How does a binder grip a surface built largely from small nonpolar side chains, with a few polar and charged groups among them? This site on a Caulobacter response regulator receiver protein spans helices and a loop, and a nanobody must cover its greasy parts while leaving the polar ones with partners or water.

Target: MSQAPPVRAPRVLVLDQDAAVRQALCFSLGLEGYGVEPFGDAESFVNRLQAGGVDAVIIGHAPPAIAGPPMAKAARYAGDDIAILMTATHPAADLRRAARRDGVSLIEKPLMGDALPQALEAALRGVVDAQRPGLDR

Starting nanobody: EVQLLESGGGLVQPGGSLRLSCAASGRTSSILFMAWFRQAPGKERELVSEIIGGDLTYYADSVKGRFTISRDNSKNTLYLQMNSLKPEDTAVYYCNAFASIGGRQQDYWGQGTLVTVSS

Modelled complex:
Amino acid sequence: MSQAPPVRAPRVLVLDQDAAVRQALCFSLGLEGYGVEPFGDAESFVNRLQAGGVDAVIIGHAPPAIAGPPMAKAARYAGDDIAILMTATHPAADLRRAARRDGVSLIEKPLMGDALPQALEAALRGVVDAQRPGLDR
Amino acid sequence: EVQLLESGGGLVQPGGSLRLSCAASGRTSSILFMAWFRQAPGKERELVSEIIGGDLTYYADSVKGRFTISRDNSKNTLYLQMNSLKPEDTAVYYCNAFASIGGRQQDYWGQGTLVTVSS
């Protein structure tokens, strides 16, 4: 028997104004073994971040209702070890550059195939690697 | 729909302290973030400190350990306690609120309060 601690499902917050997207992601990511919590508004999302225990966030960028960059900032303030993903329809070059600069994984909508689950797994793995010596905050 | 009014600026000697206040009014229950920015003569406005909800805080490296941000939601007031002030802290300090009102997220700004640190 391994001496490793019990593996708990990674806790993933989904912020998206579209209820159908929230429902689809809860279902599909739940099948992948994630503990998914959906949010339709910024206030409830920010309140949940403050309680801790979050491994990743998936933020649906849809200004003016949900501005992705401020929500990603909230997640970064909540923890350096939180993987941050953002989805957007036809993201402008400025958004792509900002995401790359800020360590945010950007996925273009519509969400097709395994693109989001693969990006989520990669982002969570990247957080583990970034916790190695040599990173400056 | 959110109005911000800063106060507490003034002239202080190096090593001194000031406490800035920012009174928020209007749709204050919709505020998600509050922050202090500053702008020194000839420089770009820069983020000094930010508070999200009641607990998540950020400080610029240049002010860590000297400045403390806090928020009193019962009075709708943001504070910045500034200790061990240096001449390079001289700037106009601006209160900022990021709010979600009527399904729209946007920033609101105060008029600013001047802090001068000079011997």
């Amino acid at each position: 028997m391994s001496q490793a601690p019990p593996v708990r499902a990674p806790r993933v917050l989904v912020l998206d104004q579209d209820a159908a997207v929230r429902q689809a992601l809860c279902f599909s990511l739940g099948l992948e073994g994630y503990g998914v919590e959906p949010f339709g508004d910024a206030e409830s999302f920010v309140n949940r971040l403050q309680a801790g225990g979050v491994d990743a966030v998936i933020i649906g960028h849809a200004p003016p209702a949900i501005a992705g960059p401020p929500m990603a900032k909230a997640a970064r303030y909540a923890g350096d070890d939180i993987a941050i993903l953002m989805t957007a329809t036809h993201p402008a070059a400025d958004l792509r550059r900002a995401a790359r600069r800020d360590g945010v994984s950007l996925i273009e909508k519509p969400l097709m195939g395994d693109a989001l689950p693969q990006a989520l797994e990669a982002a969570l793995r990247g957080v583990v690697d970034a916790q190695r010596p040599g990173l400056d905050r | 729909e959110v109005q911000l009014l800063e106060s507490g600026g003034g002239l202080v000697q190096p090593g001194g302290s000031l406490r800035l206040s920012c009174a928020a009014s209007g749709r204050t229950s919709s505020i998600l973030f509050m922050a202090w920015f500053r702008q020194a003569p000839g420089k770009e406005r820069e983020l000094v400190s930010e508070i999200i909800g009641g607990d998540l805080t950020y400080y610029a490296d240049s002010v860590k350990g000297r400045f403390t941000i806090s928020r009193d939601n019962s009075k709708n007031t943001l504070y910045l306690q500034m200790n061990s002030l240096k001449p390079e802290d001289t700037a106009v300090y601006y209160c900022n609120a990021f709010a979600s009102i009527g399904g729209r997220q946007q920033d609101y700004w105060g008029q600013g309060t001047l802090v001068t640190v000079s011997s």

All structures here, and all verdicts on whether binding rises, falls or holds, come from computation and not from experiment. Numbering is sequential along each chain and follows no antibody scheme.

In the starting model, the binder's CDR1 and CDR2 loops lie against the target's helices, where binder E50 forms a salt bridge with target K73 and a hydrogen bond with target Y77. CDR3 runs beside the target loop from P64 to A67. Each variant is made from the current lead, initially this design, and compared with it.

Problem: What does F98Y+Q105V do in the binder's CDR3?

Solution: It is predicted to be strongly deleterious. In the lead, F98 rests on target P70, while Q105 lies against target A65 and I66 and hydrogen-bonds with that loop's backbone. The variant cannot be placed reliably. Valine lacks glutamine's amide and tyrosine adds a hydroxyl near a nonpolar contact, so either could be responsible.

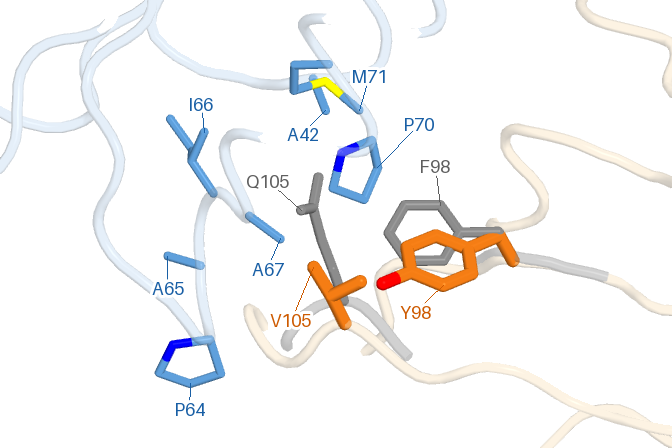
F98Y+Q105V laid onto the lead's pose, with old side chains gray, new ones orange, and target A42, P64, A65, I66, A67, P70 and M71 blue. These views use one predicted model apiece and draw its polar contacts as dashes; the discussion ignores those that don't recur across predictions.

Problem: How does L56V in CDR2 fare?

Solution: This substitution is predicted to be deleterious. L56 reaches target Q50 and A78, whereas valine, probably too short, makes no lasting contact. Binder T57 now meets target Y77, but the hydrogen bond from binder G54's backbone to target Q50 disappears.

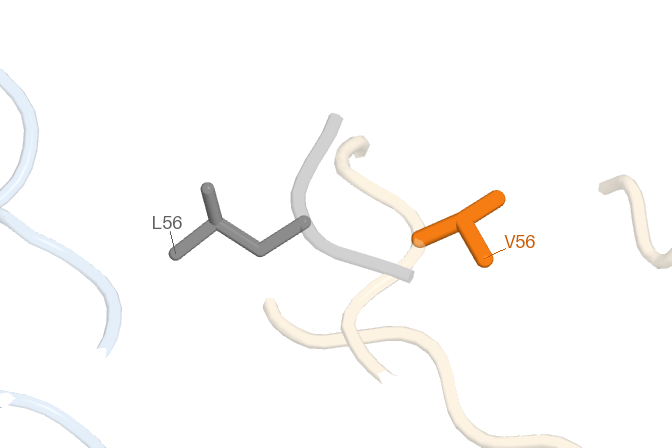
L56V, with the old binder laid onto the new pose.

Problem: What follows from F98M in CDR3?

Solution: The effect is predicted to be strongly deleterious. With the ring that covers target P70 gone, no trustworthy binding arrangement emerges. Aromatic faces stack well on proline, and flexible methionine may be a poor replacement.

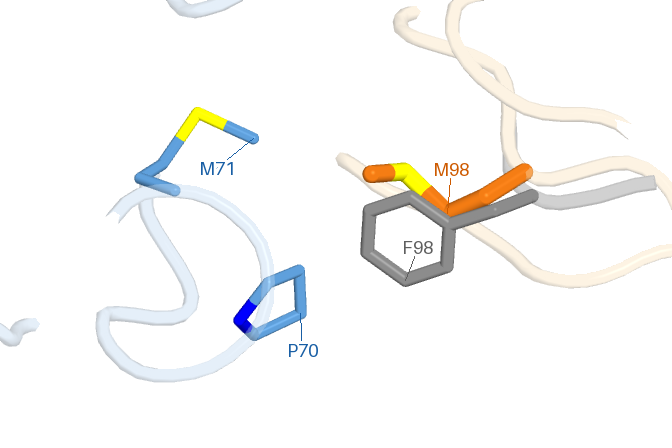
F98M beside target P70 and M71.

Problem: What happens with D55S in CDR2?

Solution: It is predicted to be neutral, and the lead stays. Aspartate only grazes target Q50, while serine hydrogen-bonds to it through both backbone and side chain. Those bonds may merely replace bonds to water.

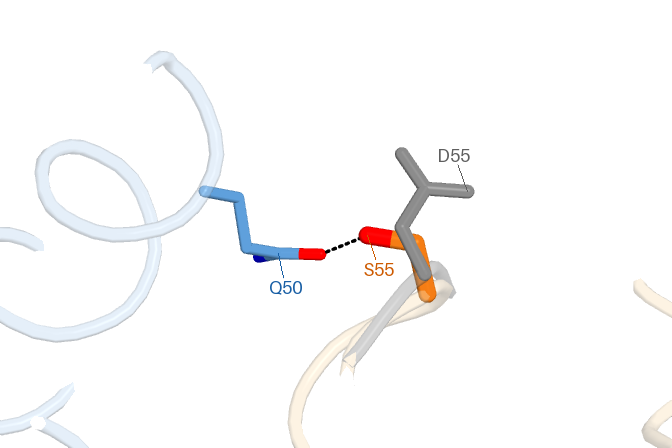
D55S beside target Q50.

Problem: What does I52L do in CDR2?

Solution: It is predicted to be beneficial and gives the new lead. I52 contacts target A74 and Y77; L52 contacts A74 and V46. Binder F33 meanwhile trades target M71 for Y77. Moving the side chain's branch outward plausibly improves the fit among these nonpolar surfaces without adding bulk.

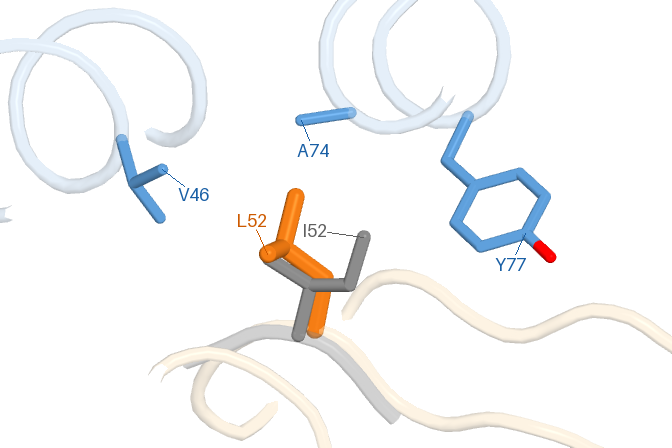
I52L with target V46, A74 and Y77.

Problem: How does F33Y+L52I, spanning CDR1 and CDR2, compare?

Solution: The pair is predicted to be strongly deleterious. In the lead, F33 nestles among target P70, K73, A74 and Y77, but the variant has no dependable placement. It undoes the leucine gain and adds a hydroxyl that may be costly to bury, though tyrosine is not tested alone.

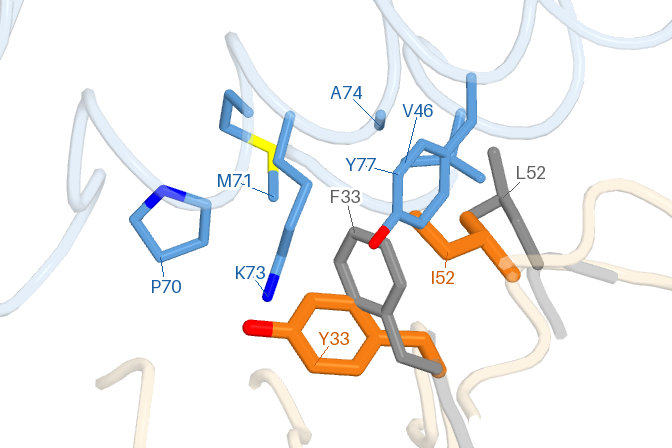
F33Y+L52I with target V46, P70, M71, K73, A74 and Y77.

Problem: What comes of D55S+G102N, in CDR2 and CDR3?

Solution: This variant is predicted to be beneficial, and both substitutions are carried forward. Binder position 55 only brushes target Q50 before and after, and position 102 has no stable contact, so the contacts offer no explanation. D55S alone is neutral in an earlier lead, which does not establish that G102N deserves the credit.

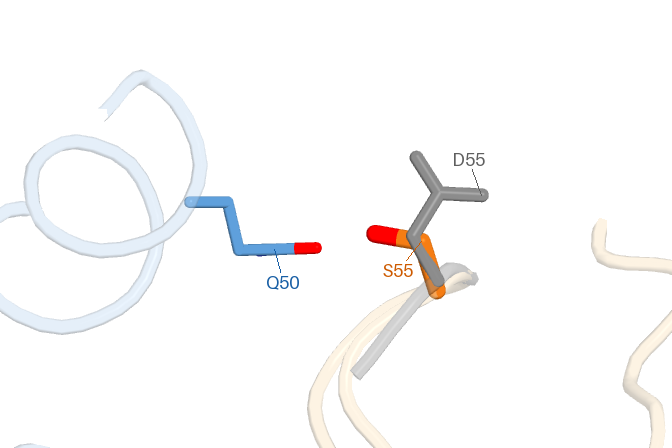
The D55S substitution of this pair, beside target Q50.

Problem: What is the effect of L32T in CDR1?

Solution: It is predicted to be strongly deleterious. L32 lies against target A42 and E43, and threonine keeps both while adding V46. The contacts alone do not explain the loss; perhaps a small, polar, beta-branched residue covers this patch less well or strains the loop.

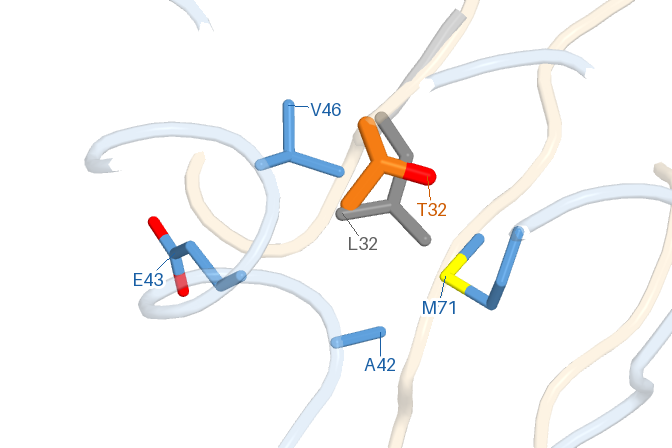
L32T with target A42, E43, V46 and M71.

Problem: How does S30G in CDR1 fare?

Solution: Predicted to be beneficial, it joins the current lead. Neither serine nor glycine holds a contact with the target. Any benefit is presumably indirect, perhaps because glycine's backbone freedom helps CDR1 settle.

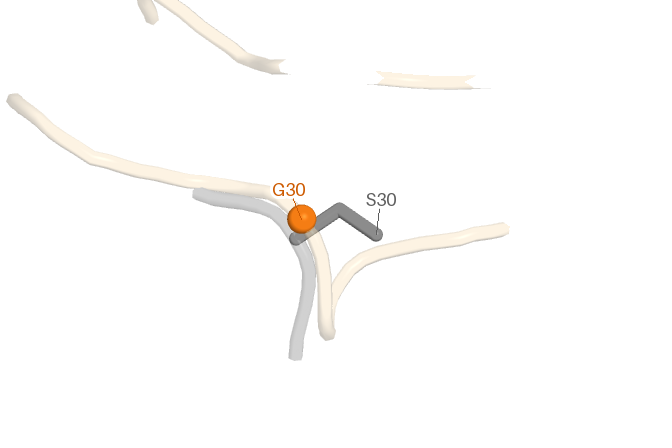
S30G, with no target residue near enough to draw.

Problem: What does F33H+L52G do across CDR1 and CDR2?

Solution: The combination is predicted to be strongly deleterious. In the current lead, F33 and L52 both touch target A74 and Y77, and L52 also reaches V46. The variant's placement is uncertain. A more polar ring and a deleted side chain probably remove much of the nonpolar packing, although their shares cannot be separated.

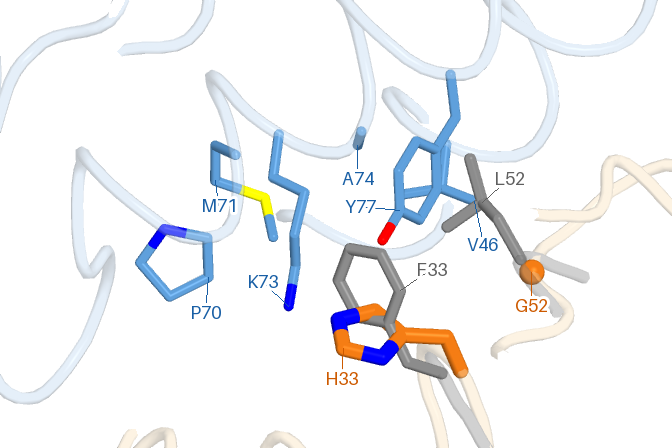
F33H+L52G laid onto the lead's pose, with target V46, P70, M71, K73, A74 and Y77.

Problem: What about F33Q in CDR1?

Solution: This is predicted to be strongly deleterious. Glutamine hydrogen-bonds to the backbone of target P70 but gives up the ring's packing against P70, K73, A74 and Y77. That bond seems poor compensation for a broad nonpolar face.

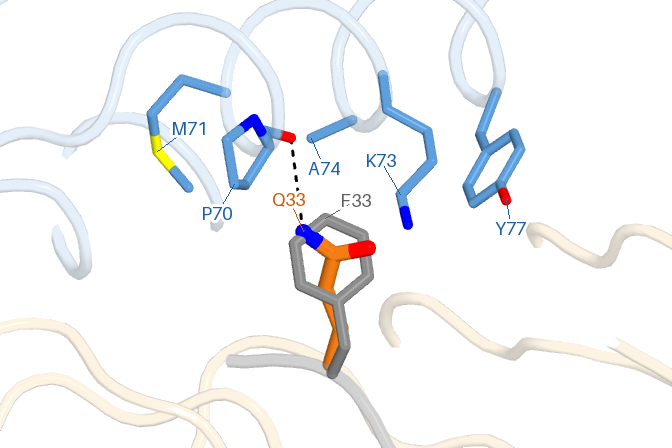
F33Q with target P70, M71, K73, A74 and Y77.

Problem: What does L52I in CDR2 do by itself?

Solution: The reversion is predicted to be deleterious. Isoleucine keeps target A74 and Y77 but loses V46, and binder F33 shifts from target Y77 back to M71. This mirrors I52L and supports the inference that leucine's shape suits the spot.

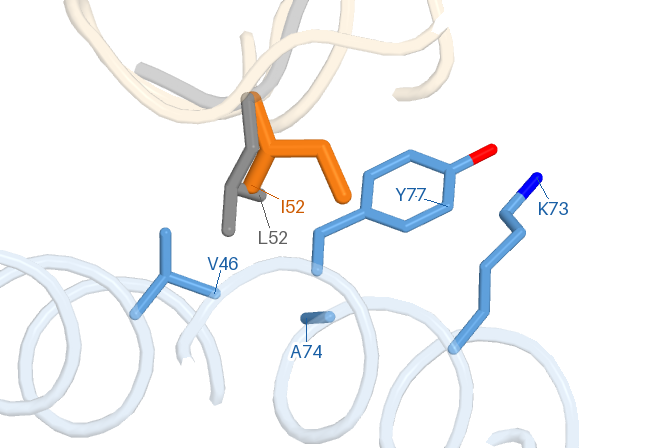
L52I with target V46, K73, A74 and Y77.

Problem: What follows from L32P in CDR1?

Solution: It is predicted to be strongly deleterious. Leucine leans on target A42 and E43, whereas the proline variant yields no reliable complex. Proline restricts the backbone and has less reach, so it may distort the loop and uncover the patch.

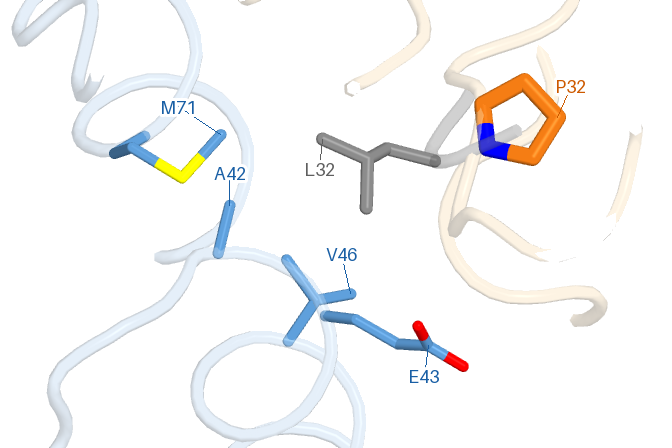
L32P with target A42, E43, V46 and M71.

Problem: How does S55N in CDR2 compare?

Solution: The change is predicted to be neutral, so serine stays. In the current lead S55 hydrogen-bonds to target Q50, which asparagine only skims. That bond appears to contribute little.

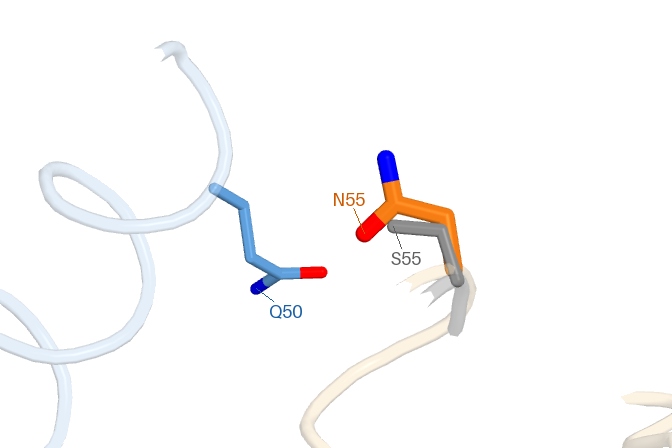
S55N beside target Q50.

Problem: What happens with F33W+G53A, in CDR1 and CDR2?

Solution: Together they are predicted to be strongly deleterious. Tryptophan retains target P70 and K73 and gains M71, but loses A74 and Y77. Alanine grazes target N47 as well as the Q50 that glycine brushes. Binder G54 loses its hydrogen bond to target Q50, and binder L56 leaves target Y77. Extra bulk at either position may displace CDR2.

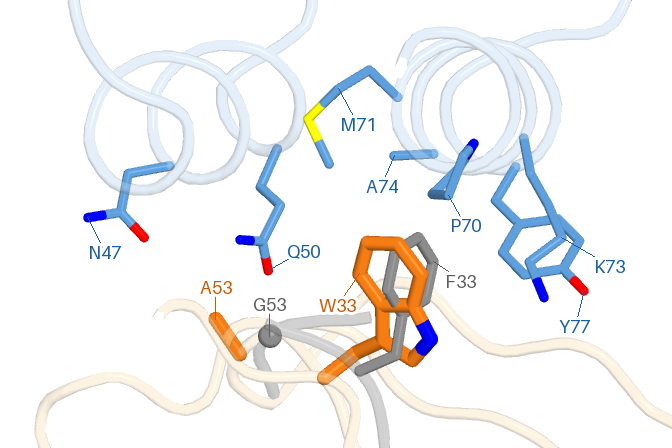
F33W+G53A with target N47, Q50, P70, M71, K73, A74 and Y77.

Problem: What does G53N+R104F do in CDR2 and CDR3?

Solution: It is predicted to be deleterious. N53 lightly touches target N47 and Q50, and F104 sits on target P64 as arginine does. Binder L52 and S55 gain contacts with target Q50 and binder F33 gains target M71, but binder F33 and L56 both lose target Y77. That loss may be the cost, though neither substitution is isolated.

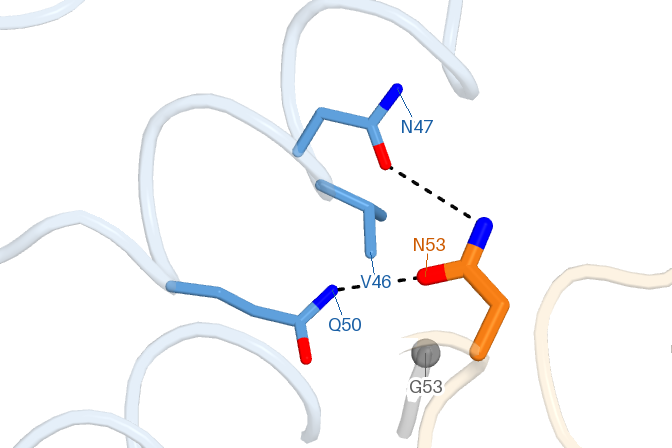
G53N with target V46, N47 and Q50.

The best design overall is S30G+I52L+D55S+G102N, which has a confidently modelled interface and is predicted to be far better than the start.

Final nanobody: EVQLLESGGGLVQPGGSLRLSCAASGRTSGILFMAWFRQAPGKERELVSEILGGSLTYYADSVKGRFTISRDNSKNTLYLQMNSLKPEDTAVYYCNAFASINGRQQDYWGQGTLVTVSS

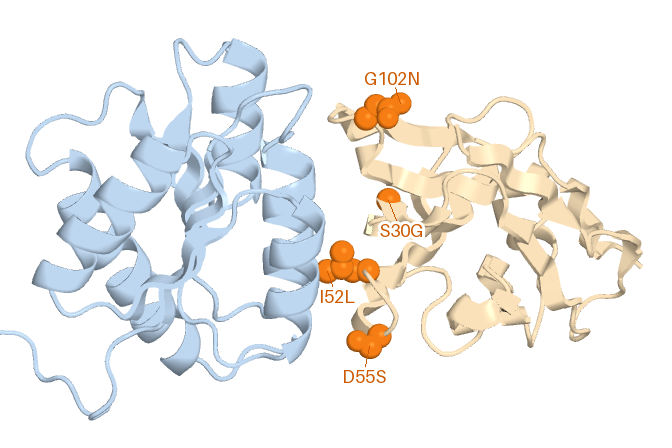
The final complex, with the target pale blue, the binder pale orange and side chains that differ from the start as orange spheres.

The predictions favor a closely fitted nonpolar core on the binder: leucine at 32 against target A42 and E43, phenylalanine at 33 among target P70, K73, A74 and Y77, leucine at 52 reaching target V46, leucine at 56 reaching target Q50 and A78, and phenylalanine at 98 on target P70. Around it, binder E50 pairs with target K73, binder Y58 rests on target Y77, and binder R104 and Q105 hold the target loop, although none of these is varied alone. Glycine is favored at binder position 30, as is N102 together with S55, and position 55 tolerates several small polar residues.

The predictions disfavor shortening the core leucines or branching them near the backbone, and they disfavor the variants that put polar, bulkier or flexible residues in place of the phenylalanines. At this site, an added hydrogen bond or contact is not expected to make up for a poorer nonpolar fit.